One glutamate stood out on the surface of phosphoheptose isomerase from Eubacteriales. Projecting from a helix, it was touched by both the first and the third helix of the 66-residue minibinder that served as the starting design. All structures and binding effects described here came from computation, not from measurement.

Target sequence: MKQSSVEFIEQFKKENPALLEQAGCAGEAVELLAQCYHSGGKVLVCGNGGSASDSEHIVGELMKGFIKKRPLDHCELERLEQNTKDEAELKWMGENLQRGLPAISLVSQSALLTAFANDAEPKLVFAQQVMGYGQERDIFIGLSTSGNSENVVYGAKAAKSQGMDVISFTGARDSRLSEISSVVLRSNETETYKVQEEHIKLYHLICAVLENEMFER

Starting binder: SDEAIDDFVDLSMREFAKQDEGFVKQLRRELDALAERIRRGELSDEESYRARGALRRRFRQAAAAR

Predicted structure:
Amino acid sequence: MKQSSVEFIEQFKKENPALLEQAGCAGEAVELLAQCYHSGGKVLVCGNGGSASDSEHIVGELMKGFIKKRPLDHCELERLEQNTKDEAELKWMGENLQRGLPAISLVSQSALLTAFANDAEPKLVFAQQVMGYGQERDIFIGLSTSGNSENVVYGAKAAKSQGMDVISFTGARDSRLSEISSVVLRSNETETYKVQEEHIKLYHLICAVLENEMFER
Amino acid sequence: SDEAIDDFVDLSMREFAKQDEGFVKQLRRELDALAERIRRGELSDEESYRARGALRRRFRQAAAAR
């Protein structure tokens, strides 16, 4: 881990004394995610309700610049040029596209969600997408304020069956999700929205530190 | 940093903690060897993360074959 990433985590600990242990767990999450992305893997992430919104928020933080600018590298620009002959269009695309870290929220597949709700087992819709998308080098991220949301737990079990690592964001207590997770980001809050507020702080930390690890600028 | 190497070793030992003594001993030998190469600066950051991931995947496959 870069020294600047370590300093970022130390500053977070100073600003968030209630989350000291979780800041250490965030470092472990970054370790797994950096291994994943350097191996050509992707993130599959899900949750319910406000945690579904969190899953889409995490995708937004990964797929484009969060705190850093992520300009295309020379290889990406060269490949773009192969199919873009208009000089103004190439310049505009090349200057405004950004490098992404591949991530998919499993809550965003509206047609599949309705099909499972009507025609199949609704609680398996996240697990089904893990069976379709998941590869050994990928990471599953599950957000569940209780840690016991069945559809998230089934997604995590499917991820384990594919050889994937599991990172979870949960509440304070041991849970079905925490039992099968490689890294667990816990909140000590008891009310759902306060748990989610702490999850936001933690996944912002993870995404910022990961960006600092993966990109020079 | 040494913190990242420690995190990697701790995660790896935790993942395979329930394996038999011979498996865990082999894992520790390979973790220590890779950690030493990283501390010596023998790998770029990208090479280091790939090697760490590959080590864990190899041992995961070995555990599954039992």

That glutamate was the target's E31, and the binder's F8, L11, Y49 and R52 gathered around it. To one side, binder D7 and R14 faced target E28. To the other, binder helix 3 ran past target Q35 and H38 and extended arginines toward E136 and D165. Each round made a few swaps in the parent sequence, meaning the best binder so far, and was judged against it.

Consider the first round, S1V/F8Y/R52N. Relative to the parent sequence, predicted affinity was sharply lowered. Binder S1 had hydrogen-bonded to the backbone of target M1, while F8 had rested against target E31 and R52 had formed a salt bridge with it. A short, neutral asparagine cannot replace that charge pair, but the variant had no reliable pose in which to trace the loss.

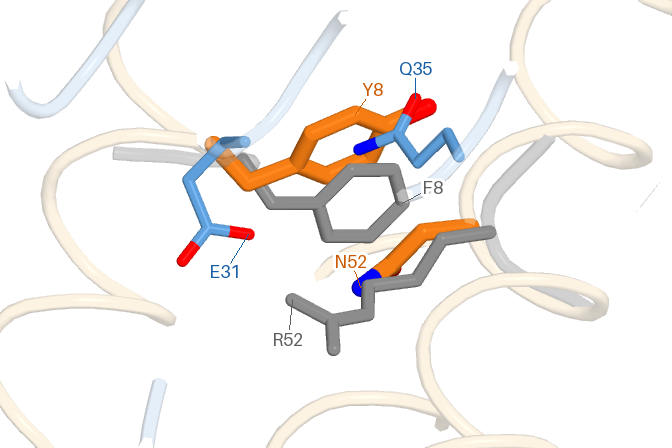
R52N and F8Y near target E31 and Q35, with old side chains in gray, new ones in orange and target residues in blue. These views use one predicted model apiece and draw its polar contacts as dashes; the text counts only contacts that most of the models share.

For R14Q/R57K, the computed call was much worse binding. Binder R14 had made both a salt bridge with target E28 and a hydrogen bond to the backbone of S182, whereas glutamine held no lasting contact. K57 still lay against target E136, as the arginine had, so position 14 was the likelier source of the damage.

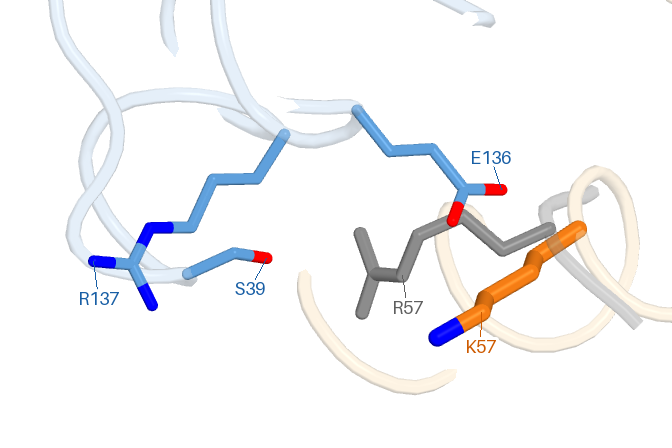
R57K beside target S39, E136 and R137.

The predicted verdict on A4I/R52K was that binding worsened. Binder K52 preserved the salt bridge to target E31 and the contact with Q35. I4 leaned on target M1 as alanine had, but a backbone hydrogen bond between binder S1 and that methionine disappeared. The branched isoleucine may have disturbed the meeting of the two chain ends.

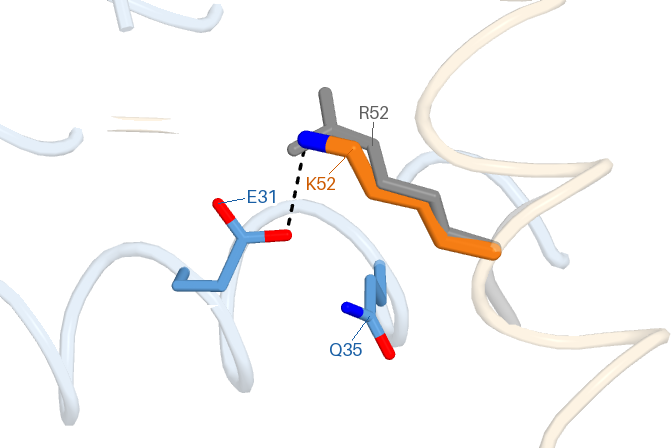
R52K with target E31 and Q35.

The short version for E46R/Y49A was that binding was likely far worse. Binder E46 had touched only target H38, but Y49 had spread across target E31, A34, Q35 and H38 and hydrogen-bonded to E213. Alanine offers neither the broad ring nor the hydroxyl, which may explain why the model could no longer place the binder with confidence.

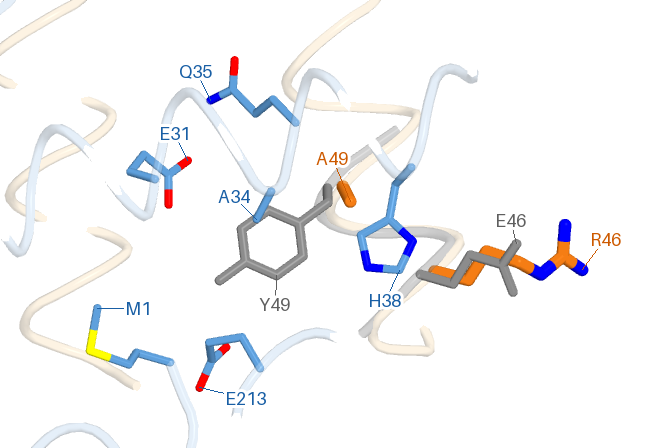
Y49A and E46R, laid onto the earlier design's pose, with target E31, A34, Q35, H38 and E213.

S1E/D7F/L11I gave a binder expected to outperform the parent sequence. Binder D7 had held its negative charge close to target E28. Phenylalanine removed that repulsion and settled against target M1, I9, G24, G27 and E28, where the two glycines, lacking side chains, left room for a ring. I11 kept the contacts of leucine, and E1 let go of the target. Position 7 looked the most plausible source of the gain, and all three swaps were carried forward.

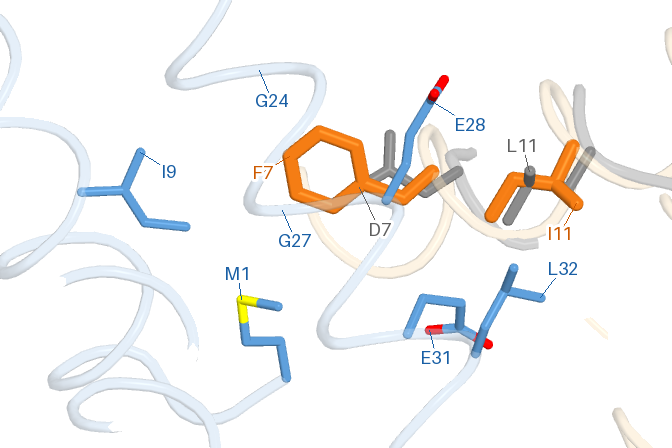
D7F and L11I among target M1, I9, G24, G27, E28, E31 and L32.

Consider next D2V/R56H, which lowered predicted affinity. Binder R56 had hydrogen-bonded to target Q35 and formed a salt bridge with D165. Histidine, shorter and mostly uncharged, only grazed Q35. Binder position 2 went from no lasting contact to a faint brush with target V6, E10 and K13, apparently too little to compensate.

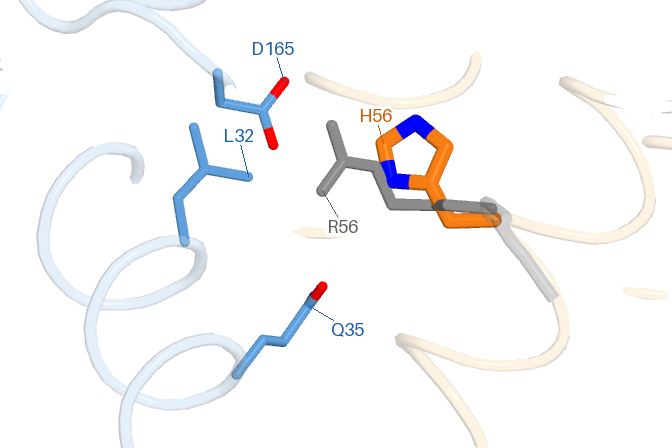
R56H near target L32, Q35 and D165.

The computed call on F7D/R52Q was far worse binding. Restoring the binder's aspartate gave up the ring's broad footing and again set a negative charge beside target E28. Binder Q52 hydrogen-bonded to target E31 and Q35 but could not supply the salt bridge. Both swaps made the binder more negative opposite an acidic surface, and either could have been costly.

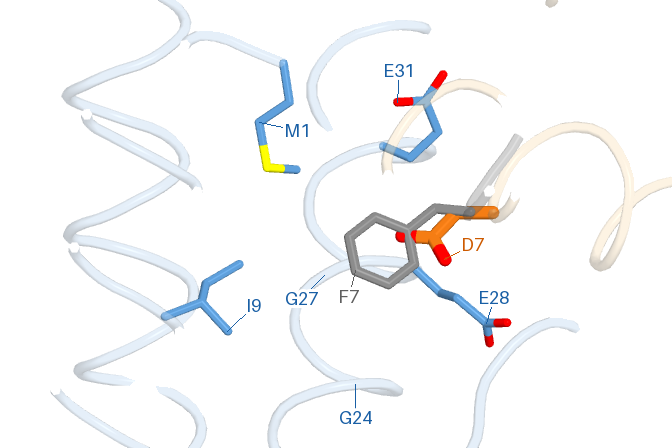
F7D facing target M1, I9, G24, G27, E28 and E31.

With D2M/F8R, the modelled verdict was that binding worsened. A positive charge near target E31 might seem attractive, yet binder R8 hardly reached the glutamate on which F8 had rested, and R52 lost its close packing there too. M2 merely skimmed target Q3. Proximity to an acid did not by itself produce a salt bridge.

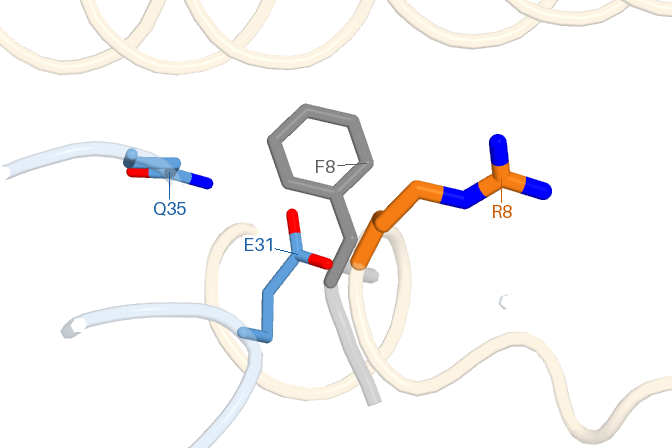
F8R near target E31 and Q35.

In short, F8M/R14S was likely to bind much less well. The flexible methionine at binder position 8 made only glancing contact with target E31. Serine at 14 was too short to reach target E28 or S182 and, like glutamine before it, held on to nothing. Helix 1 thus lost a packing contact and a polar anchor together.

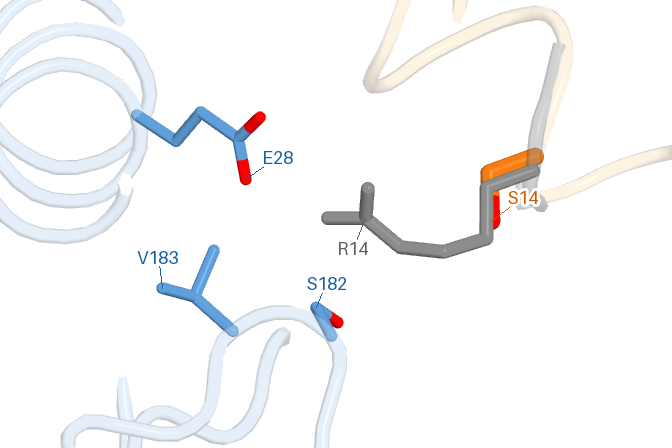
R14S opposite target E28, S182 and V183.

Y49N/R60K yielded a probably far poorer binder than the parent sequence. Lysine retained the charge with which binder R60 had paired with target D165, whereas asparagine had little of the tyrosine's surface or reach. As with alanine at 49, no dependable pose emerged, which cast suspicion on the missing ring without clearing R60K.

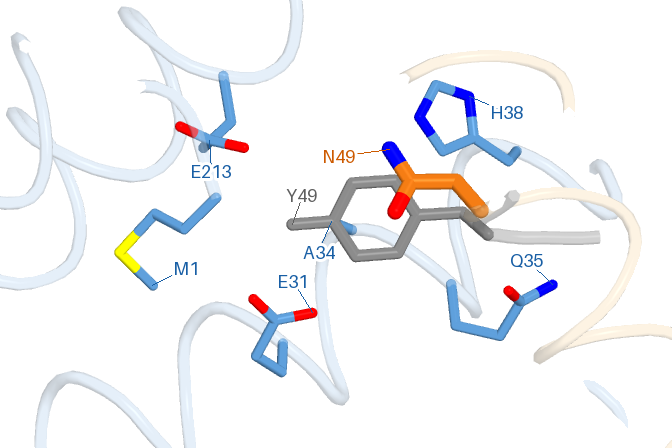
Y49N with target E31, A34, Q35, H38 and E213.

Consider A4W/F7R, which left predicted affinity about where it was. Binder R7 formed a salt bridge with target E28 and a hydrogen bond to the backbone of G24. Meanwhile W4 covered target M1, I9, G27 and E28, much of the patch that F7 had occupied. The ring's job appeared to have passed to a residue one helical turn away. With no net gain, the parent sequence stayed unchanged.

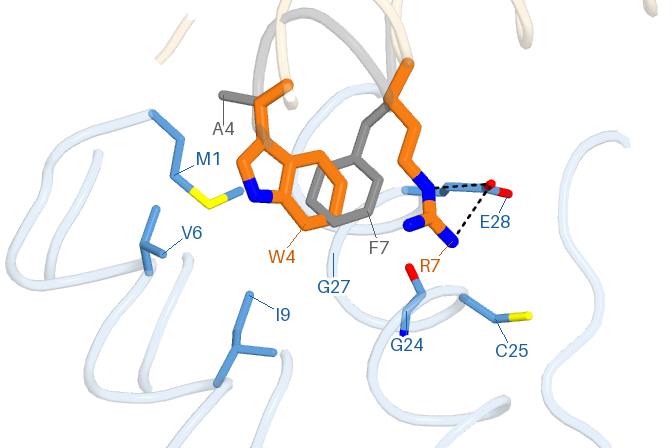
F7R and A4W against target M1, I9, G24, G27 and E28.

For A33E/G53Y/R57Q, the predicted call was much worse binding. Binder G53 had scarcely met target Q35, and the tyrosine now reached S39 and R137. Q57 turned a faint contact with target E136 into a hydrogen bond, while position 33, in helix 2, remained off the interface. However, the pose shifted, and binder E3 and A4 lost their hold on target V6 and M1. Local gains on helix 3 seemed to come at the expense of helix 1.

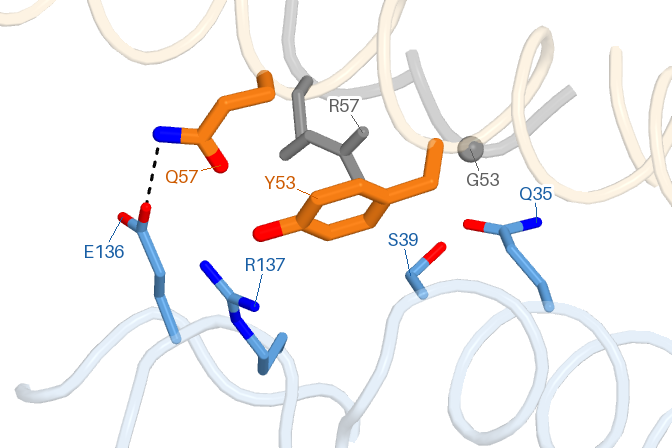
G53Y and R57Q near target Q35, S39, E136 and R137.

The computed verdict on E3P/R50K was improved binding. Binder E3 had touched target V6 but sat near the like-charged E10. Proline, which is well tolerated in the first turn of a helix, kept the contact without the repulsion. Binder D2 also gained a hydrogen bond to the backbone of target M1, and F7 extended to E31. K50 stayed against target H38, though without arginine's backbone hydrogen bond. Both swaps entered the parent sequence.

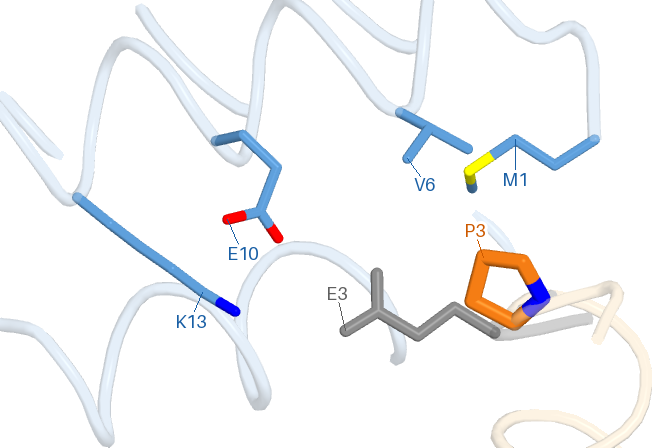
E3P beside target M1, V6, E10 and K13.

The short version for R52K/G53Y was likely better binding. Binder K52 maintained the salt bridge with target E31, and Y53 lay against target R137, whose flat, charged end suits an aromatic partner. Binder R57 gained a salt bridge to target E136, and A4 replaced D2 in bonding to the backbone of target M1. Both swaps were kept. Each had appeared earlier in a losing combination, and the tyrosine may have fared better here because R57 was retained and the pose held.

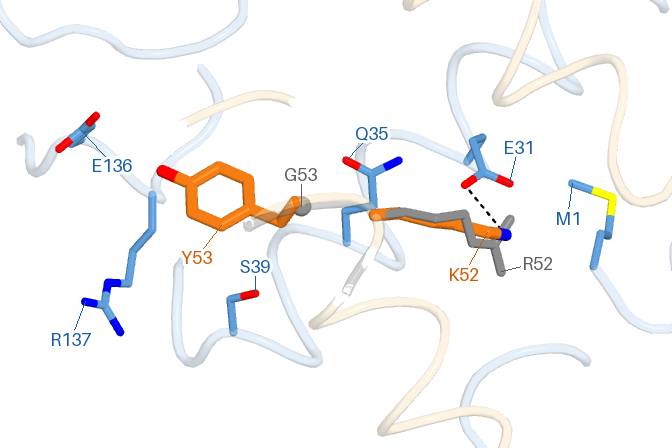
R52K and G53Y with target E31, Q35, S39, E136 and R137.

A4W/Y49H/K52T made what was likely a much weaker binder than the parent sequence. Binder H49 hydrogen-bonded to target E31 and H38 but lost the link to E213, and T52 exchanged the E31 salt bridge for a hydrogen bond to Q35. The pose moved, taking binder F7 off target M1 and I9. W4 now rested on target E31, unlike the earlier tryptophan, which had not shared the space with F7.

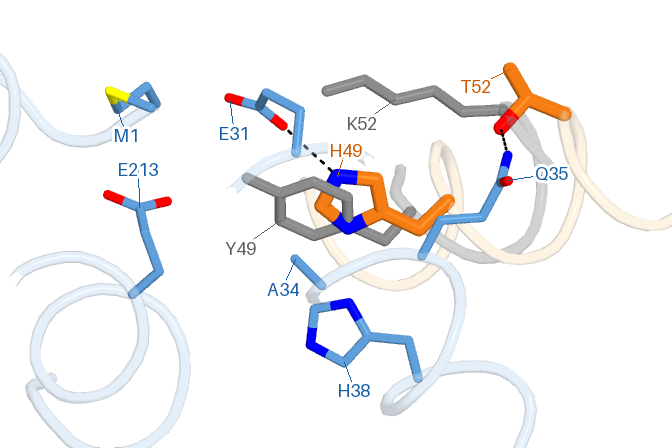
Y49H and K52T among target E31, A34, Q35, H38 and E213.

Consider R14Y/R57K, under which modelled affinity fell steeply. Tyrosine became another replacement for binder R14 that found no stable partner, so bulk apparently could not stand in for the arginine's bonds to target E28 and S182. K57 also lost the salt bridge to target E136, leaving two charge pairs broken at once.

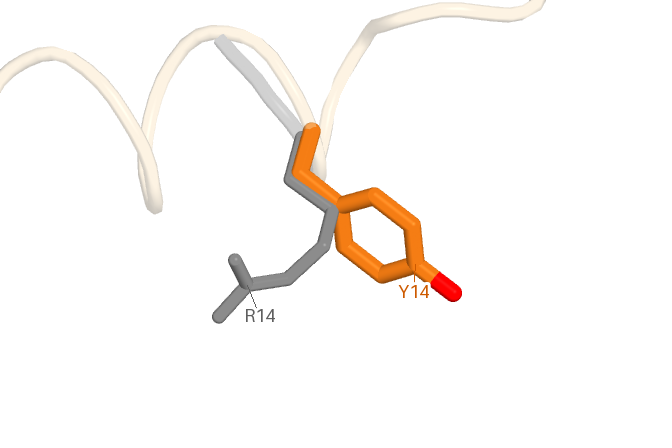
R14Y, with the old binder laid onto the new pose and no target residue close enough to draw.

The computed call on A4L/Y49F/K50D was far worse binding. Binder F49 still covered target A34, Q35 and H38, but it left E31 and had no hydroxyl to offer E213. D50 hydrogen-bonded to target H38. L4 abandoned target M1 for E28 and E31 as the binder shifted and F7 again slid off target M1 and I9. Keeping a ring at 49 was not enough in this combination.

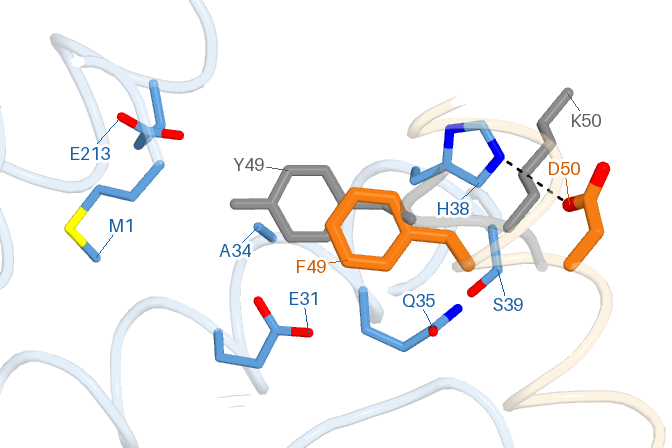
Y49F and K50D near target E31, A34, Q35, H38 and E213.

For A4K/Y53T, the predicted verdict was that binding worsened greatly. Binder K4 lost alanine's backbone hydrogen bond and packing with target M1, and only brushed E31. The small T53 fell short of target R137 and just skimmed Q35 and S39. Contacts were surrendered at both ends of the interface, so neither swap could be blamed alone.

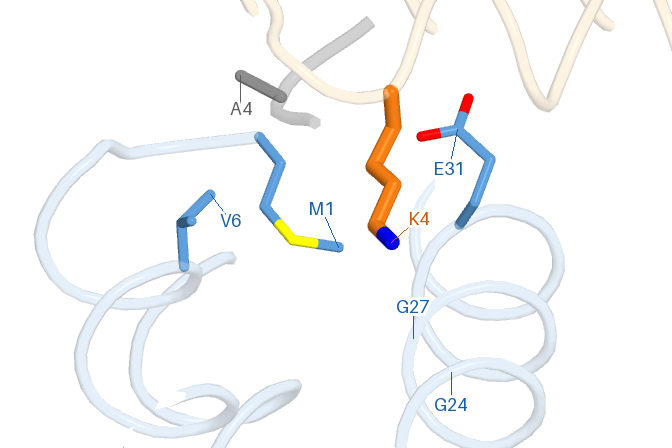
A4K near target M1, V6, G24, G27 and E31.

The best design overall was the one reached in round 14, carrying S1E/E3P/D7F/L11I/R50K/R52K/G53Y. It had a confidently modelled interface and was predicted to bind far better than the starting design.

Final binder: EDPAIDFFVDISMREFAKQDEGFVKQLRRELDALAERIRRGELSDEESYKAKYALRRRFRQAAAAR

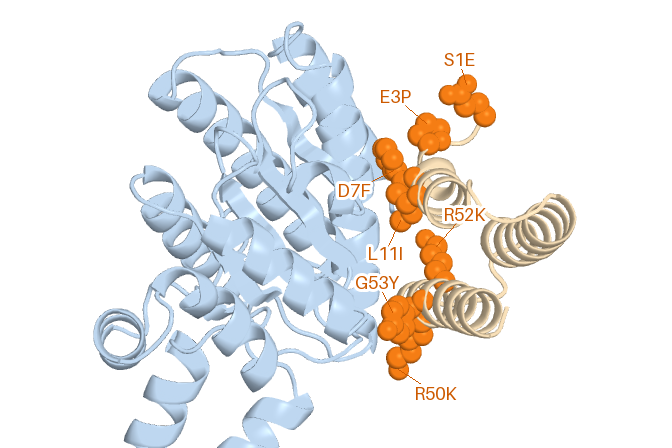
The whole final complex, with the target in pale blue, the binder in pale orange and the side chains that differ from the start as orange spheres.

The predictions favored a binder that laid rings on this target's exposed surfaces and met its acids with long, positive side chains, although swaps always came in groups and each position's role remained an inference. On binder helix 1, they favored an aromatic over target I9, G24 and G27, supplied by F7 with a small alanine at 4 beside target M1. Tryptophan at 4 with arginine at 7 did about as well when tried. F8 and an aliphatic residue at 11 covered target E31, and R14 tied down target E28 and S182.

On binder helix 3, the predictions favored Y49, with its ring across target A34, Q35 and H38 and its hydroxyl toward E213. They also favored lysine or arginine at 52 for target E31, tyrosine at 53 for R137, and arginines at 56, 57 and 60 for D165 and E136. They weighed against acids at binder positions 3 and 7, bulk at 4 alongside F7, and neutral residues at 52. Every variant that replaced F8, R14 or Y49 was predicted to bind worse, and new hydrogen bonds did not rescue those in which the binder shifted from its pose.